# Fitting a minibinder to the helices of a DUF4168 protein

The surface this binder covers is mostly helical, with leucines, isoleucines, valines and aromatic rings set among glutamates and glutamines. It belongs to a DUF4168 domain-containing protein from Thiomicrospira. Our 64-residue minibinder lays its second and third helices across that surface, while its first helix meets the target's N-terminal end.

Target: MKLWMAALALSGGMMTTQVALAHNHTAPVSAETSAMPSDADVDLFAQSIINVENLKQKYQMDLMQMPEAEVTEQLLEEVNARFEQEAIALIEKEGMSVEKYGEMIGLLQQNPEFLAKVQQRVDALQ

Starting binder: SSRFRRMFRRVRRLVRNSPNRRDLILKVLVLAAKEADGGDRRSFFFALFILLVVYVYDYYRSRD

Structure prediction before any mutation:
Amino acid sequence: MKLWMAALALSGGMMTTQVALAHNHTAPVSAETSAMPSDADVDLFAQSIINVENLKQKYQMDLMQMPEAEVTEQLLEEVNARFEQEAIALIEKEGMSVEKYGEMIGLLQQNPEFLAKVQQRVDALQ
Amino acid sequence: SSRFRRMFRRVRRLVRNSPNRRDLILKVLVLAAKEADGGDRRSFFFALFILLVVYVYDYYRSRD
Repeated sequence: MKLWMAALALSGGMMTTQVALAHNHTAPVSAETSAMPSDADVDLFAQSIINVENLKQKYQMDLMQMPEAEVTEQLLEEVNARFEQEAIALIEKEGMSVEKYGEMIGLLQQNPEFLAKVQQRVDALQ
Repeated sequence: SSRFRRMFRRVRRLVRNSPNRRDLILKVLVLAAKEADGGDRRSFFFALFILLVVYVYDYYRSRD
């Protein structure tokens, strides 16, 4: 077990740095997301998934090029925080709120037809 | 800490058990949705970060 594995075990609470954005949950249109999302929303969601994956791969490659000893708990906490901030920006730049993105992820778990549609669209964009 | 270790093991198991890597991203997001607290909608970024860490960890192990 390398030192960054042990260090991240202690930082479970660092994932609670989710701040001020929670106030966006008061949007009155959230009830409309209980139905099957439109093809346009599926496209936005799939594009956002790809953009976040590209960002993840960038950080992944950056870390892989470093000596293992330099990949410390503090560095991983910093990368996690930057990844989250930049991922949120990518999603919102596409025209989708982080709140809607999270709702659509929940729908992936609940609706196999929606999951299949998103998978097909993600595959097409790759 | 135990949440991180549990998620790490679950994500790593997904990686090892997924011969088709094309749907791995969605499998990780679904796993995050199953593990979500009612108010923590950003747990999916944590799950994606854990996937990143799994890949880096496996890379370092493969060099030895």

All structures and binding effects here are computed estimates that experiments would have to confirm. Each round edits the binder and compares the result with the working design, the best one so far.

## Round 1. Quick sanity check on D40->P with R42->K: gain, loss or wash?

A large predicted loss. The new loop proline reaches target E99, G102 and E103, but lysine drops the salt bridge that binder R42 makes with target E84. Binder F45 also leaves target Y101. Either edit could be responsible, and neither is kept.

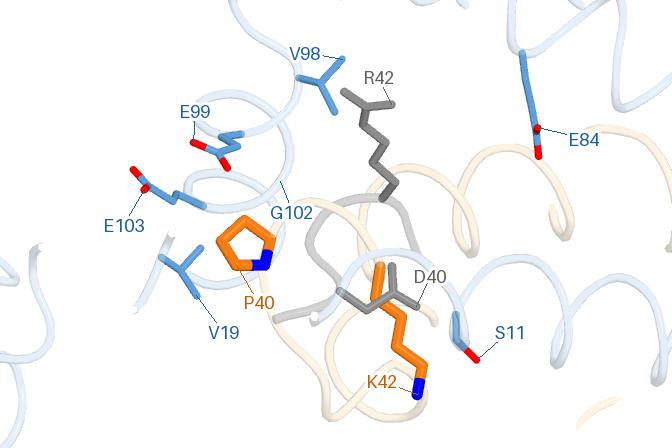
D40->P and R42->K near target E84, E99, G102 and E103, with old side chains gray, new ones orange and target residues blue. Throughout, dashed lines are the polar contacts of just the one model drawn; a bond that most other predictions lack is treated as absent in the text.

## Round 2. What do R42->K and F49->L do to affinity?

They lower it sharply in the prediction. Lysine only grazes target E84. On the third helix, binder F49 rests against target L76, V79 and N80, whereas leucine keeps just N80, and the binder shifts. Lost hydrophobic contact plausibly adds to the lost salt bridge.

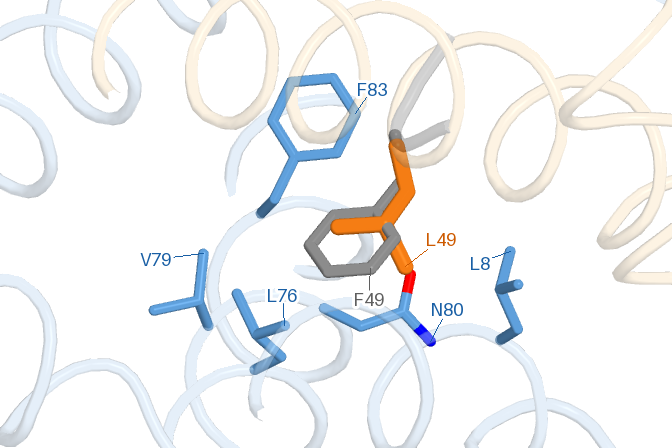
F49->L beside target L76, V79, N80 and F83.

## Round 3. Is the combination S1->W, R41->Y, F49->S and Y60->K affinity-enhancing, affinity-reducing or neutral?

Strongly affinity-reducing, as modelled, with no reliable placement of the binder. Serine removes the F49 ring. Lysine replaces binder Y60, which hydrogen-bonds to the backbone of target L63 and M66 and leans on E68 and V71. These look costlier than the peripheral edits, though none is tested alone.

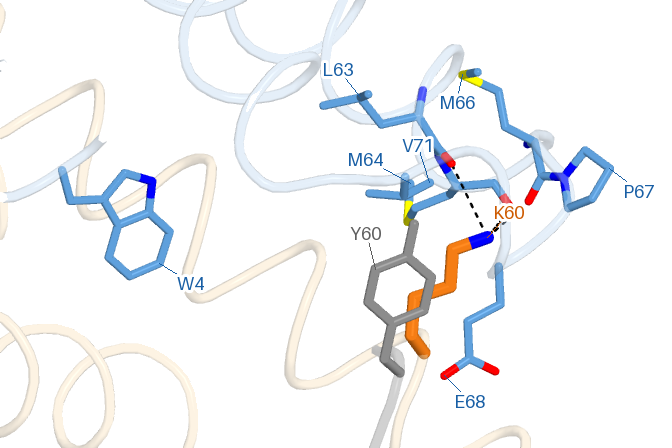
Y60->K near target L63, M66, E68 and V71.

## Round 4. What verdict would you give R41->K, F49->I, Y55->D and Y59->L?

Very unfavourable for predicted binding, and the binder's position becomes uncertain. The third helix gives up the aromatic rings at 49, 55 and 59, which meet the target's L76 patch, Q60 and M64 respectively. The smaller replacements may leave too much uncovered.

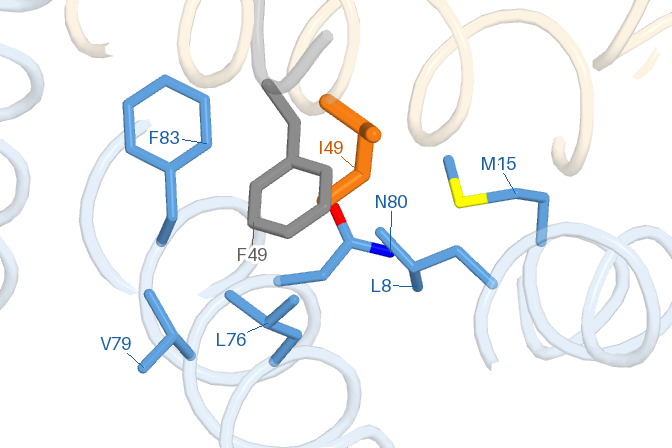
F49->I, overlaid on the earlier pose, near target L76, V79 and N80.

## Round 5. Briefly: F4->A and binding?

No real effect is predicted. Binder F4, on the first helix, touches target L8 and A9, and alanine holds neither. That contact appears dispensable, but with no gain, F4 stays.

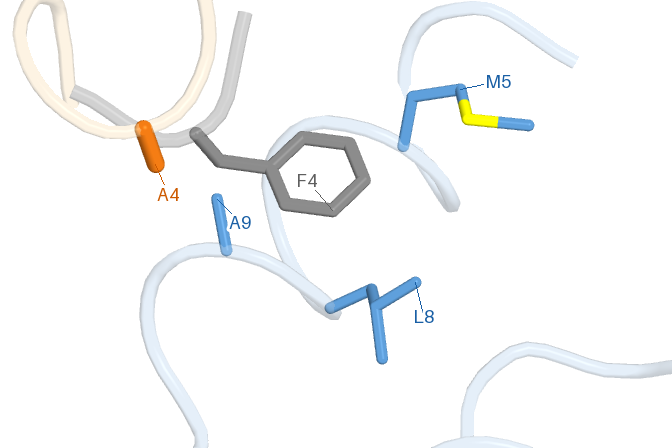
F4->A beside target M5, L8 and A9.

## Round 6. Is Y59->L alone a gain, a loss or a wash?

A large computed loss. Leucine still touches target M64, but the binder moves, losing contacts with target L8, M5 and Q109 while gaining one with L76. A broad aromatic face against the methionine may help seat the whole binder.

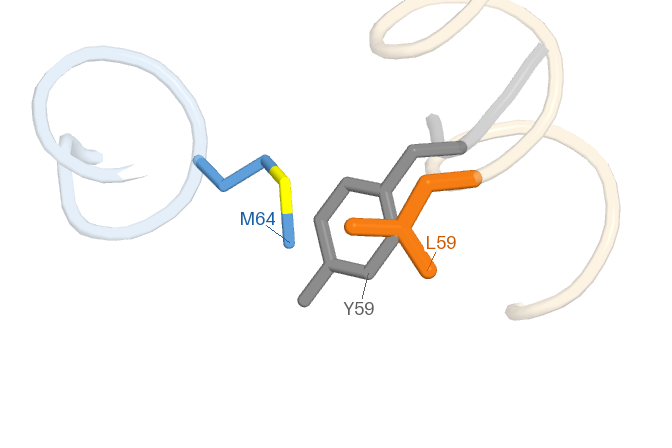
Y59->L beside target M64.

## Round 7. What do R41->E and R61->S do to affinity?

They raise predicted affinity, and both enter the working design. Binder R41 only brushes target E99, and neither new third-helix residue makes a lasting contact. Binder R42 gains target I88, while contacts with target W4, M5 and L8 fall away. These contacts do not explain the improvement.

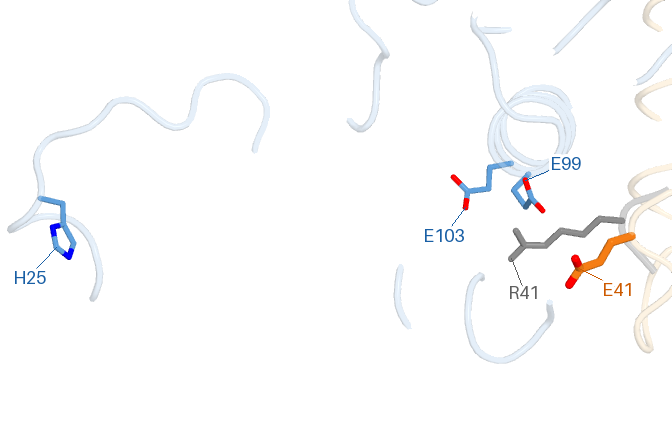
R41->E near target E99 and E103.

## Round 8. How would you classify F45->K, L48->Y, F49->Q and L52->N together?

Strongly affinity-reducing in the model, which cannot place the binder with confidence. These positions form the third helix's hydrophobic face, spanning target I88, F83, L76 and Y59. Polar and charged groups are costly to bury, which probably accounts for the result.

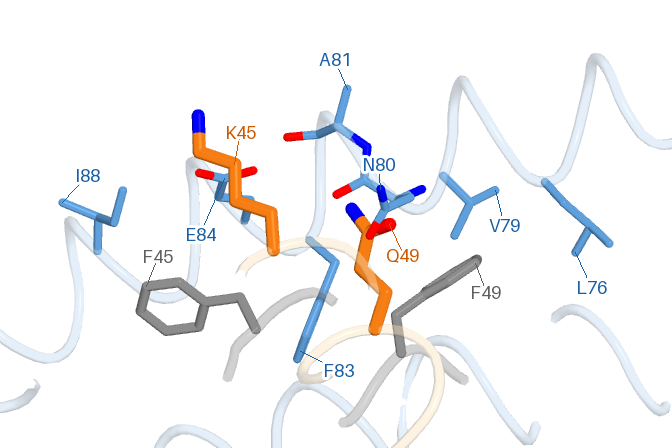
F45->K and F49->Q, overlaid on the earlier pose, near target L76, F83, E84 and I88.

## Round 9. What is your verdict on R42->Y?

Unfavourable, as predicted binding goes down. Binder R42 lies against target I88, whereas tyrosine meets V98 and the pose shifts. New contacts with target K56 and M5 do not compensate. Arginine's reach and charge may suit a site so close to target E84.

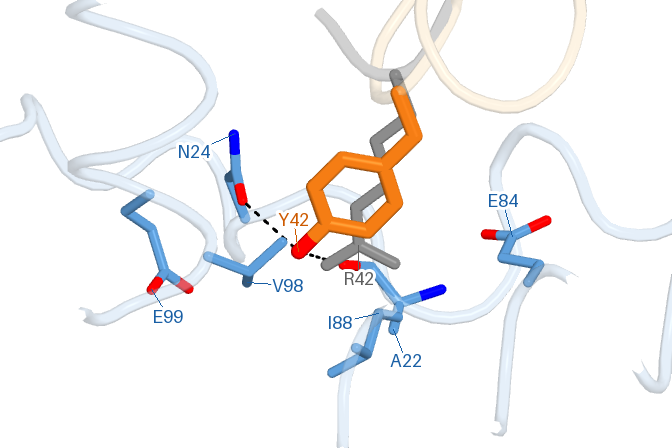
R42->Y near target E84, I88 and V98, with the old binder overlaid on the new pose.

## Round 10. Briefly: S1->E plus R42->M and binding?

The pair impairs predicted binding. The terminal serine's faint contact with target E73 disappears, methionine fails to hold target I88, and binder L29 loses target L108. A long, uncharged side chain seems a poor substitute for arginine, though the other edit may contribute.

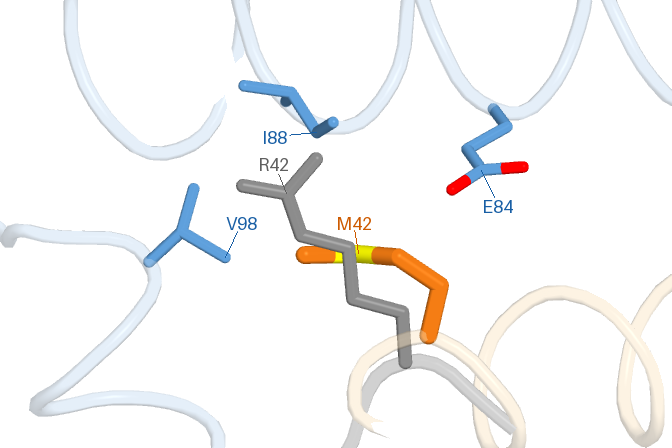
R42->M near target E84, I88 and V98.

## Round 11. Quick check on R22->T, K27->S, F45->L and D64->Q: gain, loss or wash?

A predicted gain, and all four are carried forward. On the second helix, binder R22 hardly reaches target Q119 and D123. Threonine nestles against both and V122, and hydrogen-bonds to D123 and Q126, so a short polar side chain seems to fit well.

Leucine at 45 keeps target E84 and I88 but releases A87, I91 and Y101. As the pose shifts, binder F44 picks up target I91 and V98. Binder S27 makes no stable contact, and Q64 skims target E68. Threonine is a tempting explanation, but no edit is isolated.

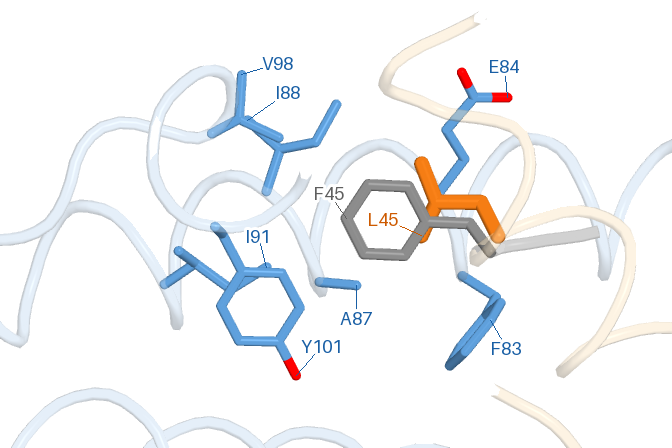
F45->L among target E84, A87, I88, I91 and Y101.

## Round 12. What happens to affinity with R21->Y, L26->A, V30->A and L45->E?

Computed affinity falls steeply, and no dependable pose emerges. Binder R21 can no longer form its salt bridge with target E53. The alanines trim side chains that cover target L115, V118 and L108, and glutamate puts a negative charge beside target E84. Any of these could hurt.

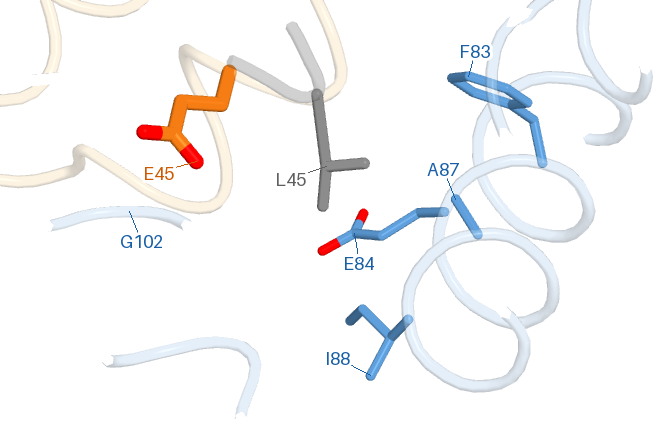
L45->E, overlaid on the earlier pose, near target F83, E84 and I88.

## Round 13. Is F8->Y affinity-enhancing, affinity-reducing or neutral?

Neutral, by prediction. Neither ring holds a steady target contact from the first helix, so the added hydroxyl has no evident partner. F8 stays.

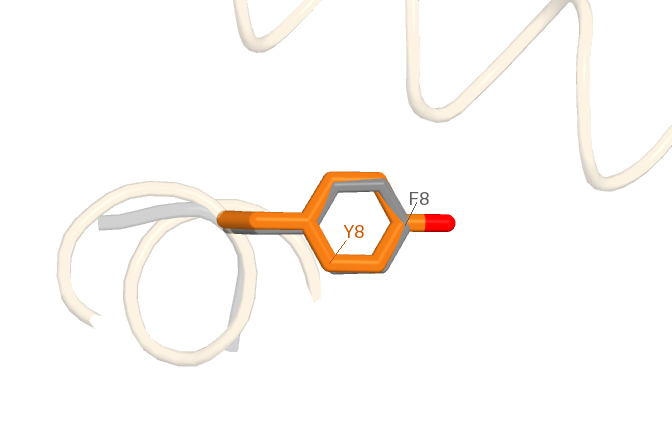
F8->Y, with no target residue close enough to draw.

## Round 14. What verdict fits L51->V with Y59->W?

Neutral, with modelled binding flat. Valine retains target K56, while tryptophan keeps target M64 and adds a hydrogen bond to its backbone. Set beside leucine in round 6, this suggests that position 59 prefers an aromatic ring. Neither edit is adopted.

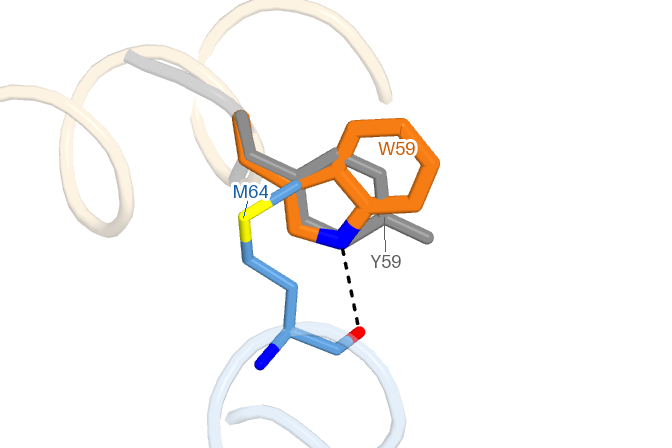
Y59->W beside target M64, with the old binder overlaid on the new pose.

## Round 15. Briefly: Q64->K and binding?

No meaningful effect is expected. Lysine turns a glancing contact with target E68 into a salt bridge, but at the binder's tip, water and flexibility may cancel the benefit. Q64 stays.

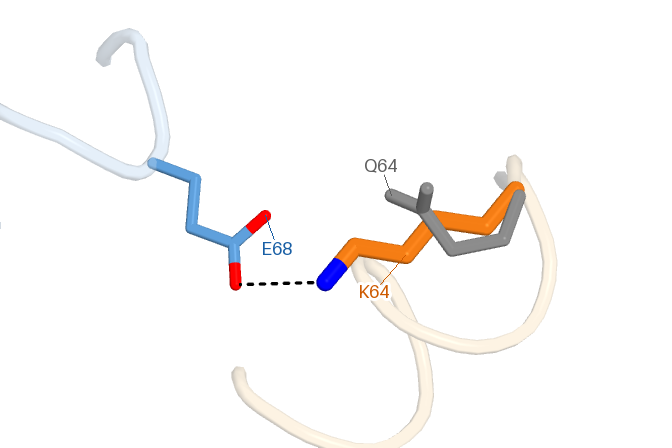
Q64->K beside target E68.

## Round 16. Is F44->S a gain, a loss or a wash?

A predicted gain, and serine joins the working design. Early in the third helix, binder F44 touches target I91, V98, Y101 and I105, of which serine keeps only I105. Binder E41 now settles against target V98 and Y101, and binder R21 lies closer along target E53. The ring may have been crowding the interface despite its contacts.

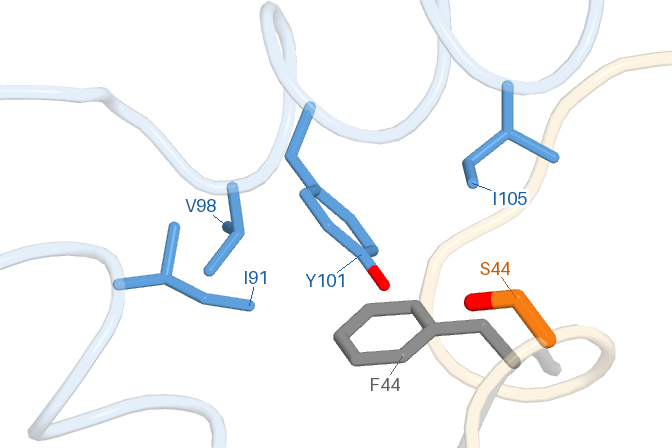
F44->S near target I91, V98, Y101 and I105.

## Round 17. What does F8->S do to affinity?

Nothing meaningful, as predicted affinity holds steady. Binder F8 touches target M5 in the current pose, and serine lets go. This again suggests that the first helix contributes little directly, and the edit is not kept.

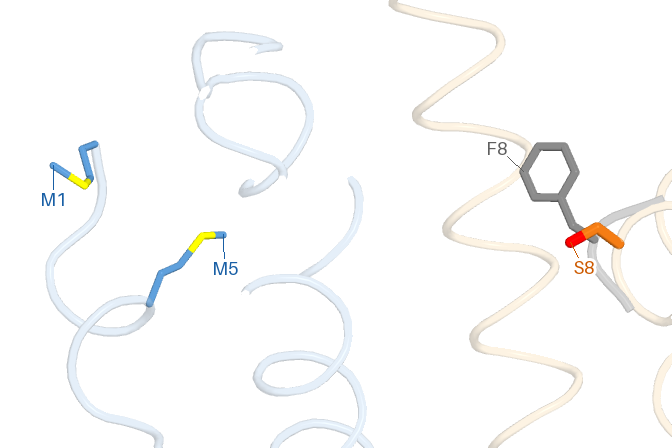
F8->S near target M1 and M5.

## The best design and what this target wants

The round 16 design is the best overall, with far better predicted binding than the start. It carries R22->T, K27->S, R41->E, F44->S, F45->L, R61->S and D64->Q.

Final binder: SSRFRRMFRRVRRLVRNSPNRTDLILSVLVLAAKEADGGDERSSLFALFILLVVYVYDYYSSRQ

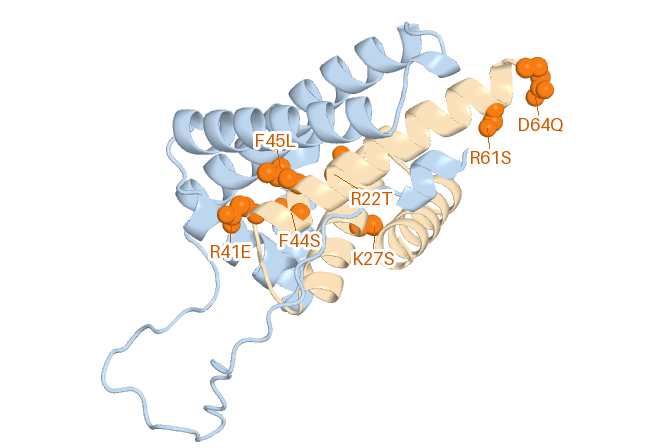
The final complex, with the target pale blue, the binder pale orange and changed side chains as orange spheres.

The predictions favor a hydrophobic face on the binder's third helix, with L45, L48, F49 and L52 covering the target around F83, L76 and Y59. On the second helix, binder L26, L29 and V30 cover target L115, I105 and L108. The evidence for these faces, and for binder Y60 with its backbone hydrogen bonds, comes from modelled contacts and combined edits.

Single edits give firmer guidance: the models prefer an aromatic ring at binder position 59 against target M64, arginine at 42 near target E84, and a small serine at 44. Binder T22 beside target D123 and R21 beside target E53 supply plausible polar anchors, while positions 4, 8 and 64 tolerate change.

Avoid shrinking the central hydrophobic side chains wholesale or putting charges among them. An extra contact is no guarantee of progress either, since a new salt bridge at the tip leaves predicted binding flat while removing a ring at 44 improves it.